# Designing a minibinder against a putative restriction endonuclease domain-containing protein from Synechococcales

Target sequence: MHAPTGEMTPAPAAPQAPATGLEPLVLPPGLKLSPEQFALVCEANHEAVLELTATGQVIAMTPTGGETSRCNTRLLFRLQAWAERRGGWEVFDSSGGFRLSDGSVLSPDAAVLRMERWQALTPEQRRGFPPLCPDLVVELVSPSVAAGFCEGVEGPRGSEALRRRW

Starting binder: PPVLDLVVIIKGNNLEIIEFDVDDPDDIEKVKEAMKAFIREHPDGIHSVFIPLEDDIFPLNAYRDEDGDFVFRDAKTGEEVLRLKD

Predicted complex (target, then binder):
Amino acid sequence: MHAPTGEMTPAPAAPQAPATGLEPLVLPPGLKLSPEQFALVCEANHEAVLELTATGQVIAMTPTGGETSRCNTRLLFRLQAWAERRGGWEVFDSSGGFRLSDGSVLSPDAAVLRMERWQALTPEQRRGFPPLCPDLVVELVSPSVAAGFCEGVEGPRGSEALRRRW
Amino acid sequence: PPVLDLVVIIKGNNLEIIEFDVDDPDDIEKVKEAMKAFIREHPDGIHSVFIPLEDDIFPLNAYRDEDGDFVFRDAKTGEEVLRLKD
């Protein structure tokens, strides 16, 4: 007959919860999505920051910390200035997702991509998660993933030229 | 205005961005010294380094070997491409 101290009966729902975009995102344990299904989830959850692992699991991201945010801003500022001076490069911030060949959709802290690769995408692909690995990826908090020459992009070998220049 | 390129060097949460004038040989030597200083300051493990060459960006792995040399290898092939003395 003695009940726990916790709430036995929650109050009736006085305010109606918002229908979409502002409700907490709750993911079933063990949920696995294809990249196409993941894109639909992201479209339905505009305010959520999500990534998709190579095994199809969805990870909800929390806001980054102040020091990481400060470092990201400094990095992006210098990358963007460099890209504008150099020409031929596009730079993306930590909000941009990329669909990788292993089935993941990841948002690196910064990404750099050759302009012709960006321009080769359809408008639909540019509005969504570009299906490519950027030429450069920077991750300040996570272990580095090698950027640039992923499986779908073959650059010329520059070892001899690099030795001569450097 | 000079044409500036950049080198990015990363170890864990540590990052340095080194801007340099592509046409100034003294700047290239300063970049080499800055990379060595970064590696000395973060001595454990392997560093990710991104070096420009003309229109490409080359990812390298960098570390200090048994002889104290700073070794830079192509991150994809493992080929040694740059070696700097202390």

Every structure and binding outcome here is a model's prediction, and none has been measured in the laboratory.

## L4→K + D56→E

What happens when the binder takes a lysine at loop position 4 and a longer acid at strand position 56?

Result: Predicted affinity rises, and this mutant becomes the parent. K4 only grazes the target's W82 and R85, whereas L4 rested against R85. E56 just reaches the target's W89, P156 and R157, while D56 had no stable partner. Elsewhere, the binder's E19 gains a salt bridge to target R78. The benefit may be indirect, and neither mutation can be credited alone.

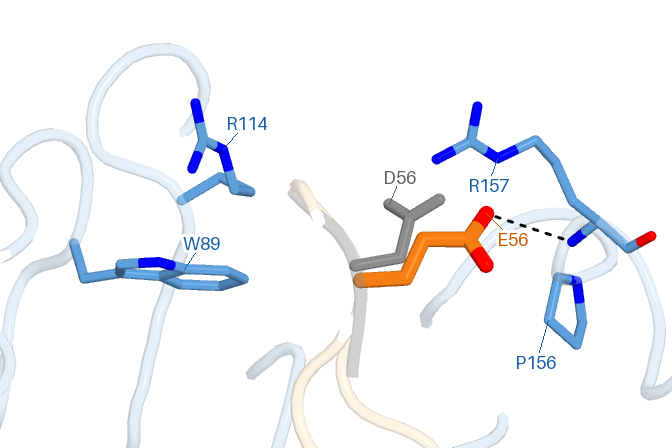
D56→E near target W89, R114, P156 and R157, with the old side chain gray, the new one orange and target residues blue. Only one of the repeated predictions is pictured each time, with dashes for its possible hydrogen bonds; the text goes by what most predictions agree on, which may be fewer bonds.

## L82→F

Does an aromatic ring at position 82, in the binder's last strand, make a difference?

Result: Predicted affinity is about the same, so the parent stays. Leucine and phenylalanine both lie against the target's W166, which seems to accept either hydrophobic shape. Some neighboring contacts appear, while binder E79 loses its salt bridge to target R163.

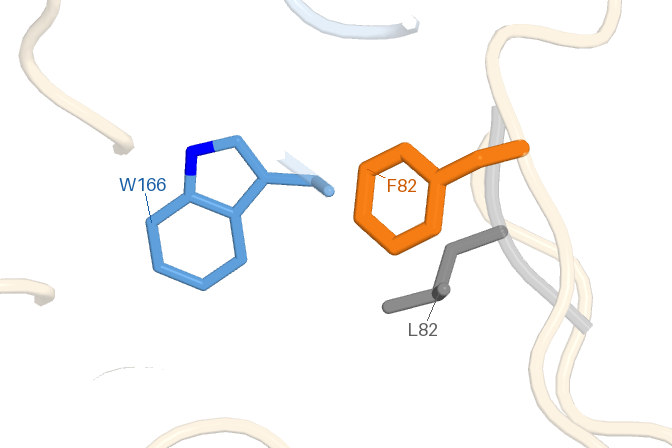
L82→F beside target W166.

## V22→P

How does the binder respond to proline in the loop at position 22?

Result: The mutant outperforms the parent in silico and replaces it. Both residues make a backbone hydrogen bond to the target's R165, and binder L6 now also touches target R78. Proline may steady the loop by restricting its backbone, since the local contact does not explain the gain.

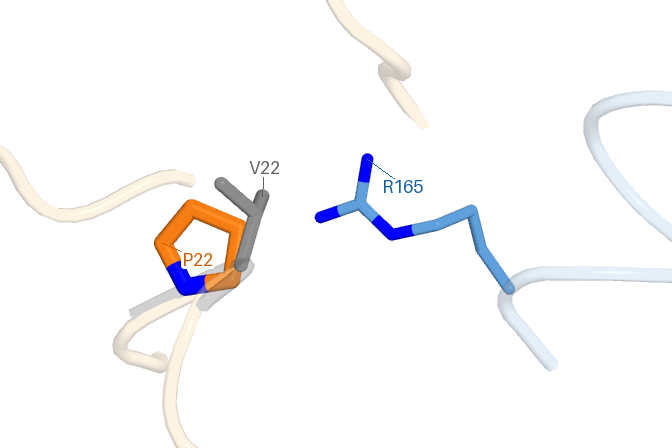
V22→P beside target R165.

## G12→W + P22→V

What if the binder's loop glycine 12 becomes tryptophan while position 22 returns to valine?

Result: Predicted affinity falls, and the parent is kept. Despite its size, W12 merely brushes the target's L140 and V141, as glycine did. V22 keeps the backbone bond to target R165, but binder D23 loses its salt bridge there. Undoing the proline could account for the decline, so tryptophan's own effect remains unclear.

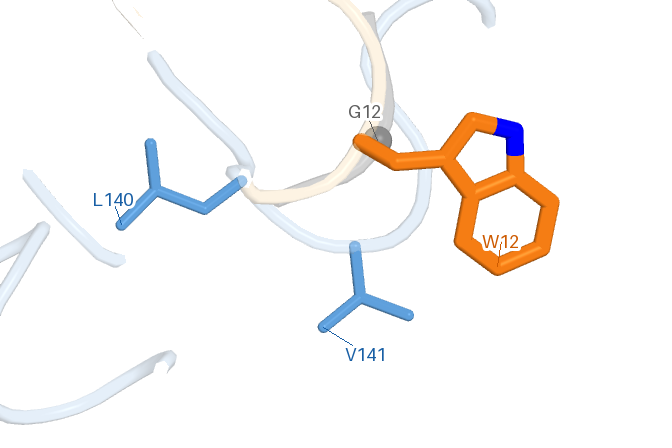
G12→W near target L140 and V141.

## F58→E

How does an acid compare with the ring at position 58, in the binder's fourth strand?

Result: Predicted affinity falls sharply, and the mutation is dropped. F58 sits against the target's S159 and L162. E58 touches target G158 and hydrogen bonds to S159, but gives up L162, as does binder I51. The new polar bonds probably cannot repay the loss of hydrophobic cover and the cost of pulling a charge out of water.

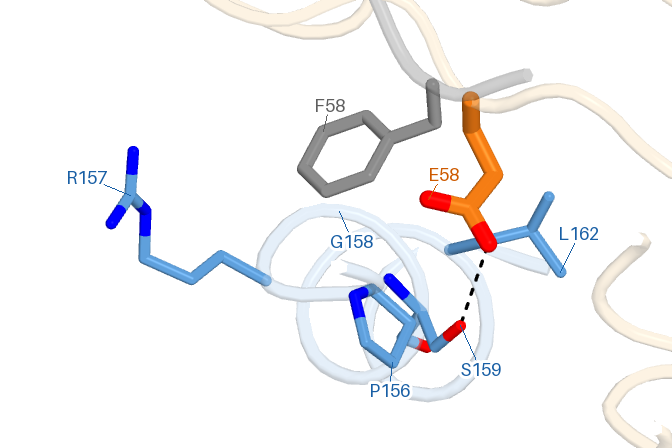
F58→E among target residues including G158, S159 and L162.

## L6→F

What does phenylalanine do at position 6, in the binder's first strand?

Result: It underperforms in silico, so leucine stays. L6 nestles against R78, L79 and W82 on a target helix, and F6 retains L79 and W82 but loses R78. Binder I57 also parts from target W89. A flat, rigid ring may fit this site less well than a branched side chain.

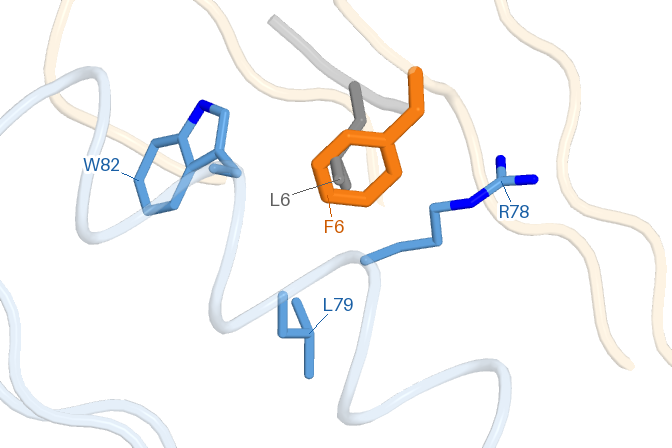
L6→F against target R78, L79 and W82.

## S48→T + V81→G

How does the binder fare with threonine at 48 and glycine at 81, both strand positions?

Result: The pair lowers predicted affinity and is not kept. S48 has only a faint contact with the target's A147, and T48 has no steady one. V81 fits against the target's S159, L162 and R163, which glycine hardly reaches. Lost packing and a looser strand are plausible causes, though the mutations are not tested separately.

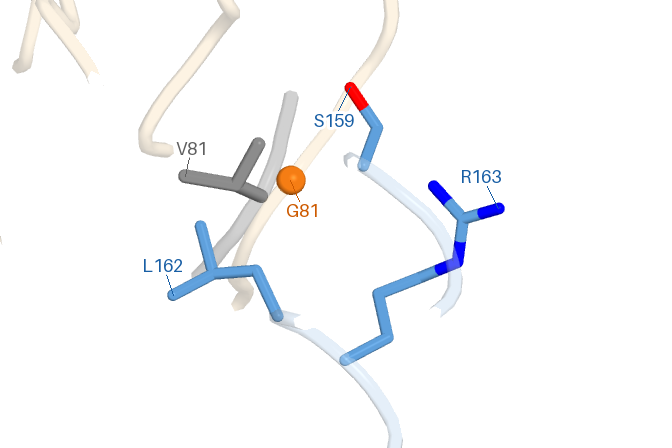
V81→G beside target S159, L162 and R163.

## V8→P + F58→Y

What follows from proline in the binder's first strand together with tyrosine at 58?

Result: The mutant underperforms by a wide margin in silico and is discarded. In the parent, V8 touches the target's L75 and F58 touches S159 and L162. The mutant cannot be placed reliably on the target, so its contacts are unknown. Proline removes a backbone hydrogen bond donor from a strand, and tyrosine adds a hydroxyl beside a hydrophobic residue. Either or both could be responsible.

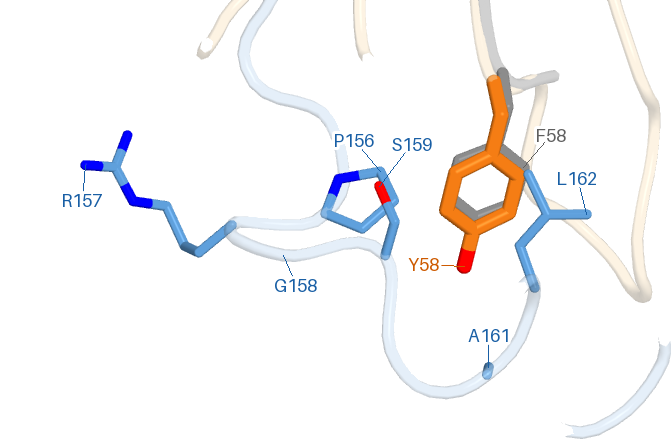
F58→Y with nearby target residues including S159, A161 and L162.

## P52→L

What is the effect of exchanging proline for leucine in the binder's third strand?

Result: Predicted affinity rises, making this the new parent. P52 scarcely reaches the target's W82, whereas L52 settles against both W82 and L136. The longer nonpolar side chain likely fills space between them. Nearby, binder E54 gains contact with target R86 and a salt bridge to R165, although binder N13 lets go of target T68.

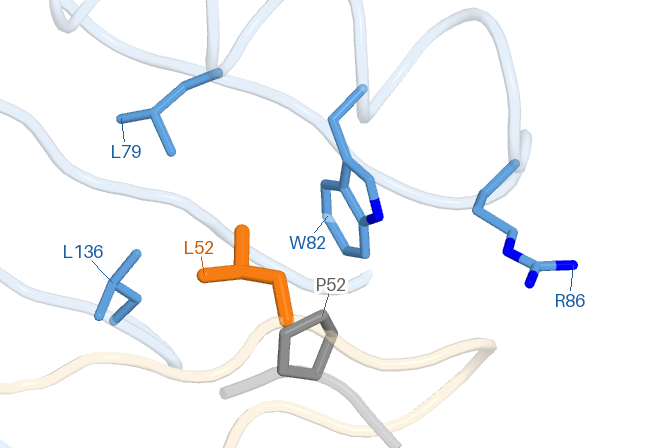
P52→L among target L79, W82, R86 and L136.

## E54→G

What happens if the binder's loop residue 54 loses its side chain?

Result: Predicted affinity holds about level, and the parent remains. The contact with target R86 and the salt bridge to R165 disappear, while G54 makes a backbone hydrogen bond to target W89. That bond may compensate, or the salt bridge may be worth little, as is common where water competes for the charges.

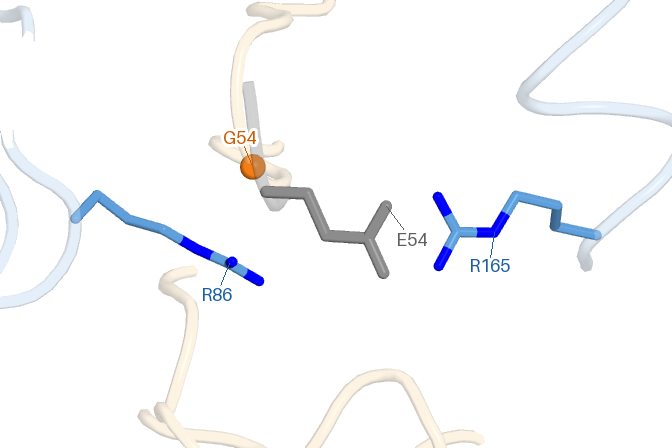
E54→G near target R86 and R165.

## P59→N

How does asparagine compare with proline at 59, in the binder's fourth strand?

Result: The two perform about equally in silico, and proline is retained. Neither residue has a lasting contact with the target, which probably explains the tolerance.

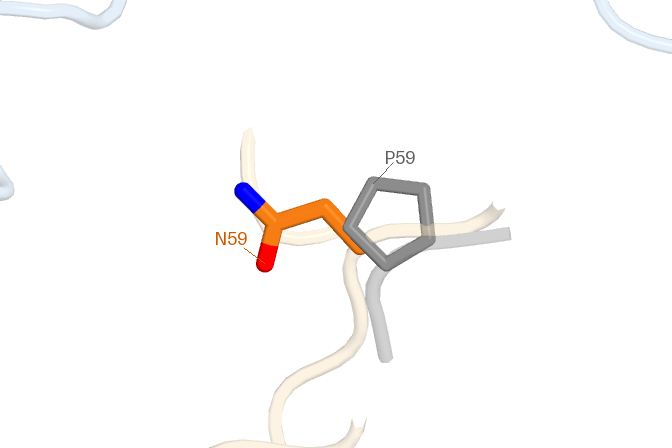
P59→N, with no target residue close enough to draw.

## V8→I

Does an extra carbon at position 8 of the binder's first strand matter?

Result: Predicted affinity is essentially unchanged, so valine stays. I8 keeps the contact with target L75 and extends to L79, but binder L52 loses target L136. Both side chains are hydrophobic and suit a strand, and the changes in packing may cancel out.

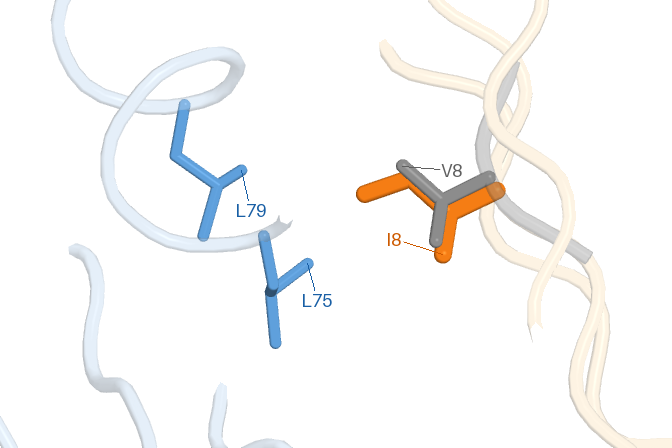
V8→I beside target L75 and L79.

## D55→E

What comes of lengthening the acid at the binder's loop position 55?

Result: The mutant roughly ties with the parent in silico and is not adopted. Both residues hydrogen bond to the target's R114 through the backbone, an interaction that should depend little on side chain length.

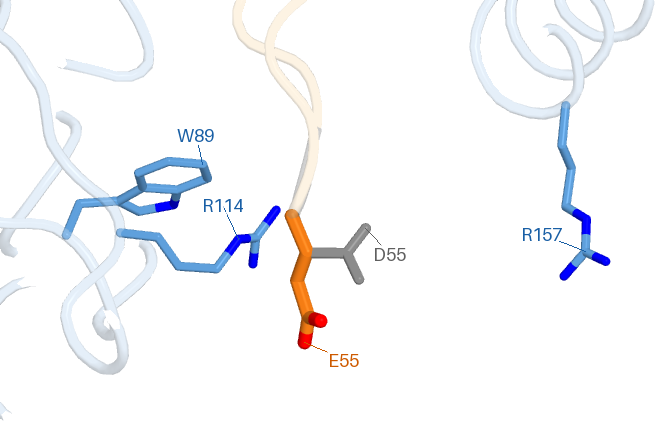
D55→E near target W89, R114 and R157.

## D5→V + E54→D

How does the binder do with valine at strand position 5 and a shorter acid at loop position 54?

Result: Predicted affinity falls steeply, and both mutations are rejected. D5 hydrogen bonds to the target's W82 and forms a salt bridge with R86, while V5 holds on to nothing. D54 only skims target R86 and lacks the bridge to R165. Because glycine is tolerated at 54, losing D5 is the likelier cause, but no mutant isolates it.

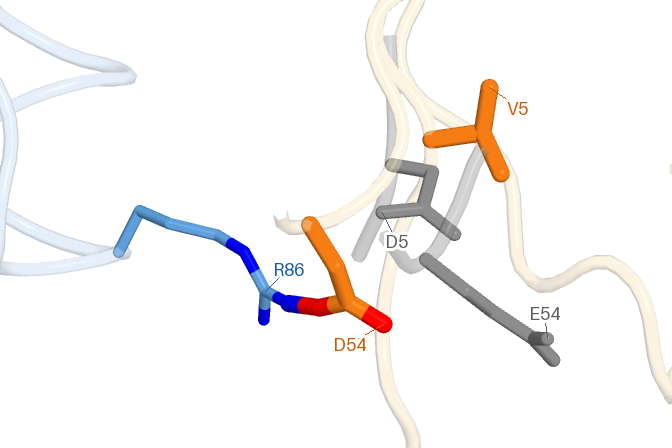
E54→D and D5→V near target R86, with the old binder laid onto the new pose.

## L6→A

What if the binder's L6 shrinks to alanine?

Result: There is a large fall in predicted affinity, so the parent stands. Where leucine meets the target's R78, L79 and W82, alanine makes only slight contact with W82, probably leaving a gap. Together with the phenylalanine mutant, this suggests that the site needs both enough bulk and a fitting shape.

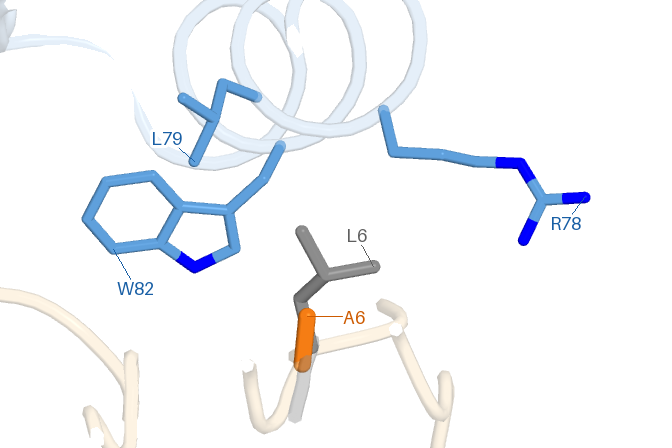
L6→A facing target R78, L79 and W82.

## L52→Q

How does a polar side chain of similar size perform at the binder's position 52?

Result: It underperforms heavily in silico, and leucine is kept. Q52 still touches the target's W82 but trades L136 for W89, and binder D5 loses its hydrogen bond to W82. An amide is probably costly to bury among these nonpolar groups. Of proline, leucine and glutamine, only leucine offers both reach and hydrophobicity.

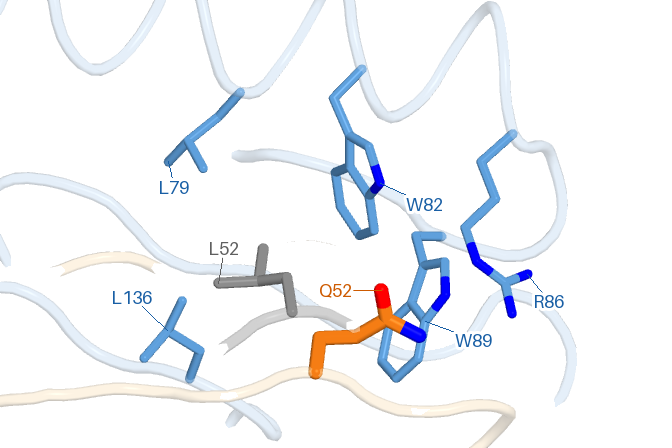
L52→Q among target L79, W82, R86, W89 and L136.

## The best design

The best binder carries L4→K + V22→P + P52→L + D56→E. It far outperforms the starting design in silico, and its interface is predicted with confidence.

Final binder: PPVKDLVVIIKGNNLEIIEFDPDDPDDIEKVKEAMKAFIREHPDGIHSVFILLEDEIFPLNAYRDEDGDFVFRDAKTGEEVLRLKD

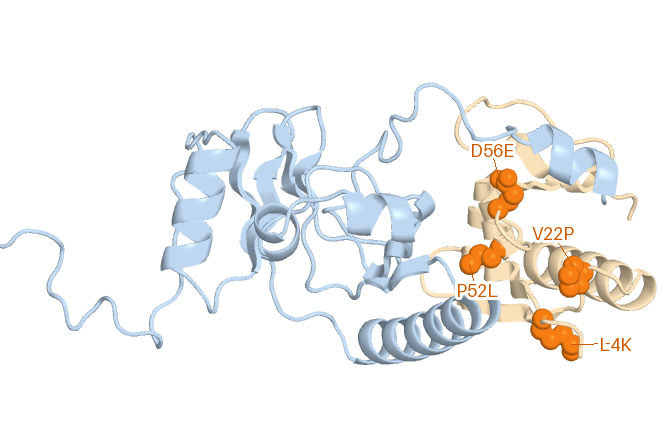
The whole final complex, with the target pale blue, the binder pale orange and side chains that differ from the start as orange spheres.

## What does this target want from a binder?

The predictions favor well-fitted hydrophobic side chains on the binder's strands. Leucine suits position 6, against target R78, L79 and W82, and position 52, against target W82 and L136. Phenylalanine suits 58, against target S159 and L162, and the neighboring V81 appears worth keeping. Valine or isoleucine serves at 8, beside target L75. The target's W166 is surrounded by binder F20, I28, V31, K32, I51 and L82, of which only 82 is varied here, accepting phenylalanine too.

Among polar contacts, the models favor keeping binder D5 paired with target W82 and R86, though that evidence comes from a double mutant. Binder E19 bridges to target R78 and R85 but is untested. Proline is preferred to valine at 22, and K4 and E56 are supported as a pair. Positions 54, 55 and 59 tolerate the single mutations tried.

The predictions argue against a ring or a very small residue at 6, a polar amide at 52 and an acid at 58, even one that adds hydrogen bonds. Proline at 8, tyrosine at 58 and glycine at 81 also call for caution, although each appears only alongside another mutation.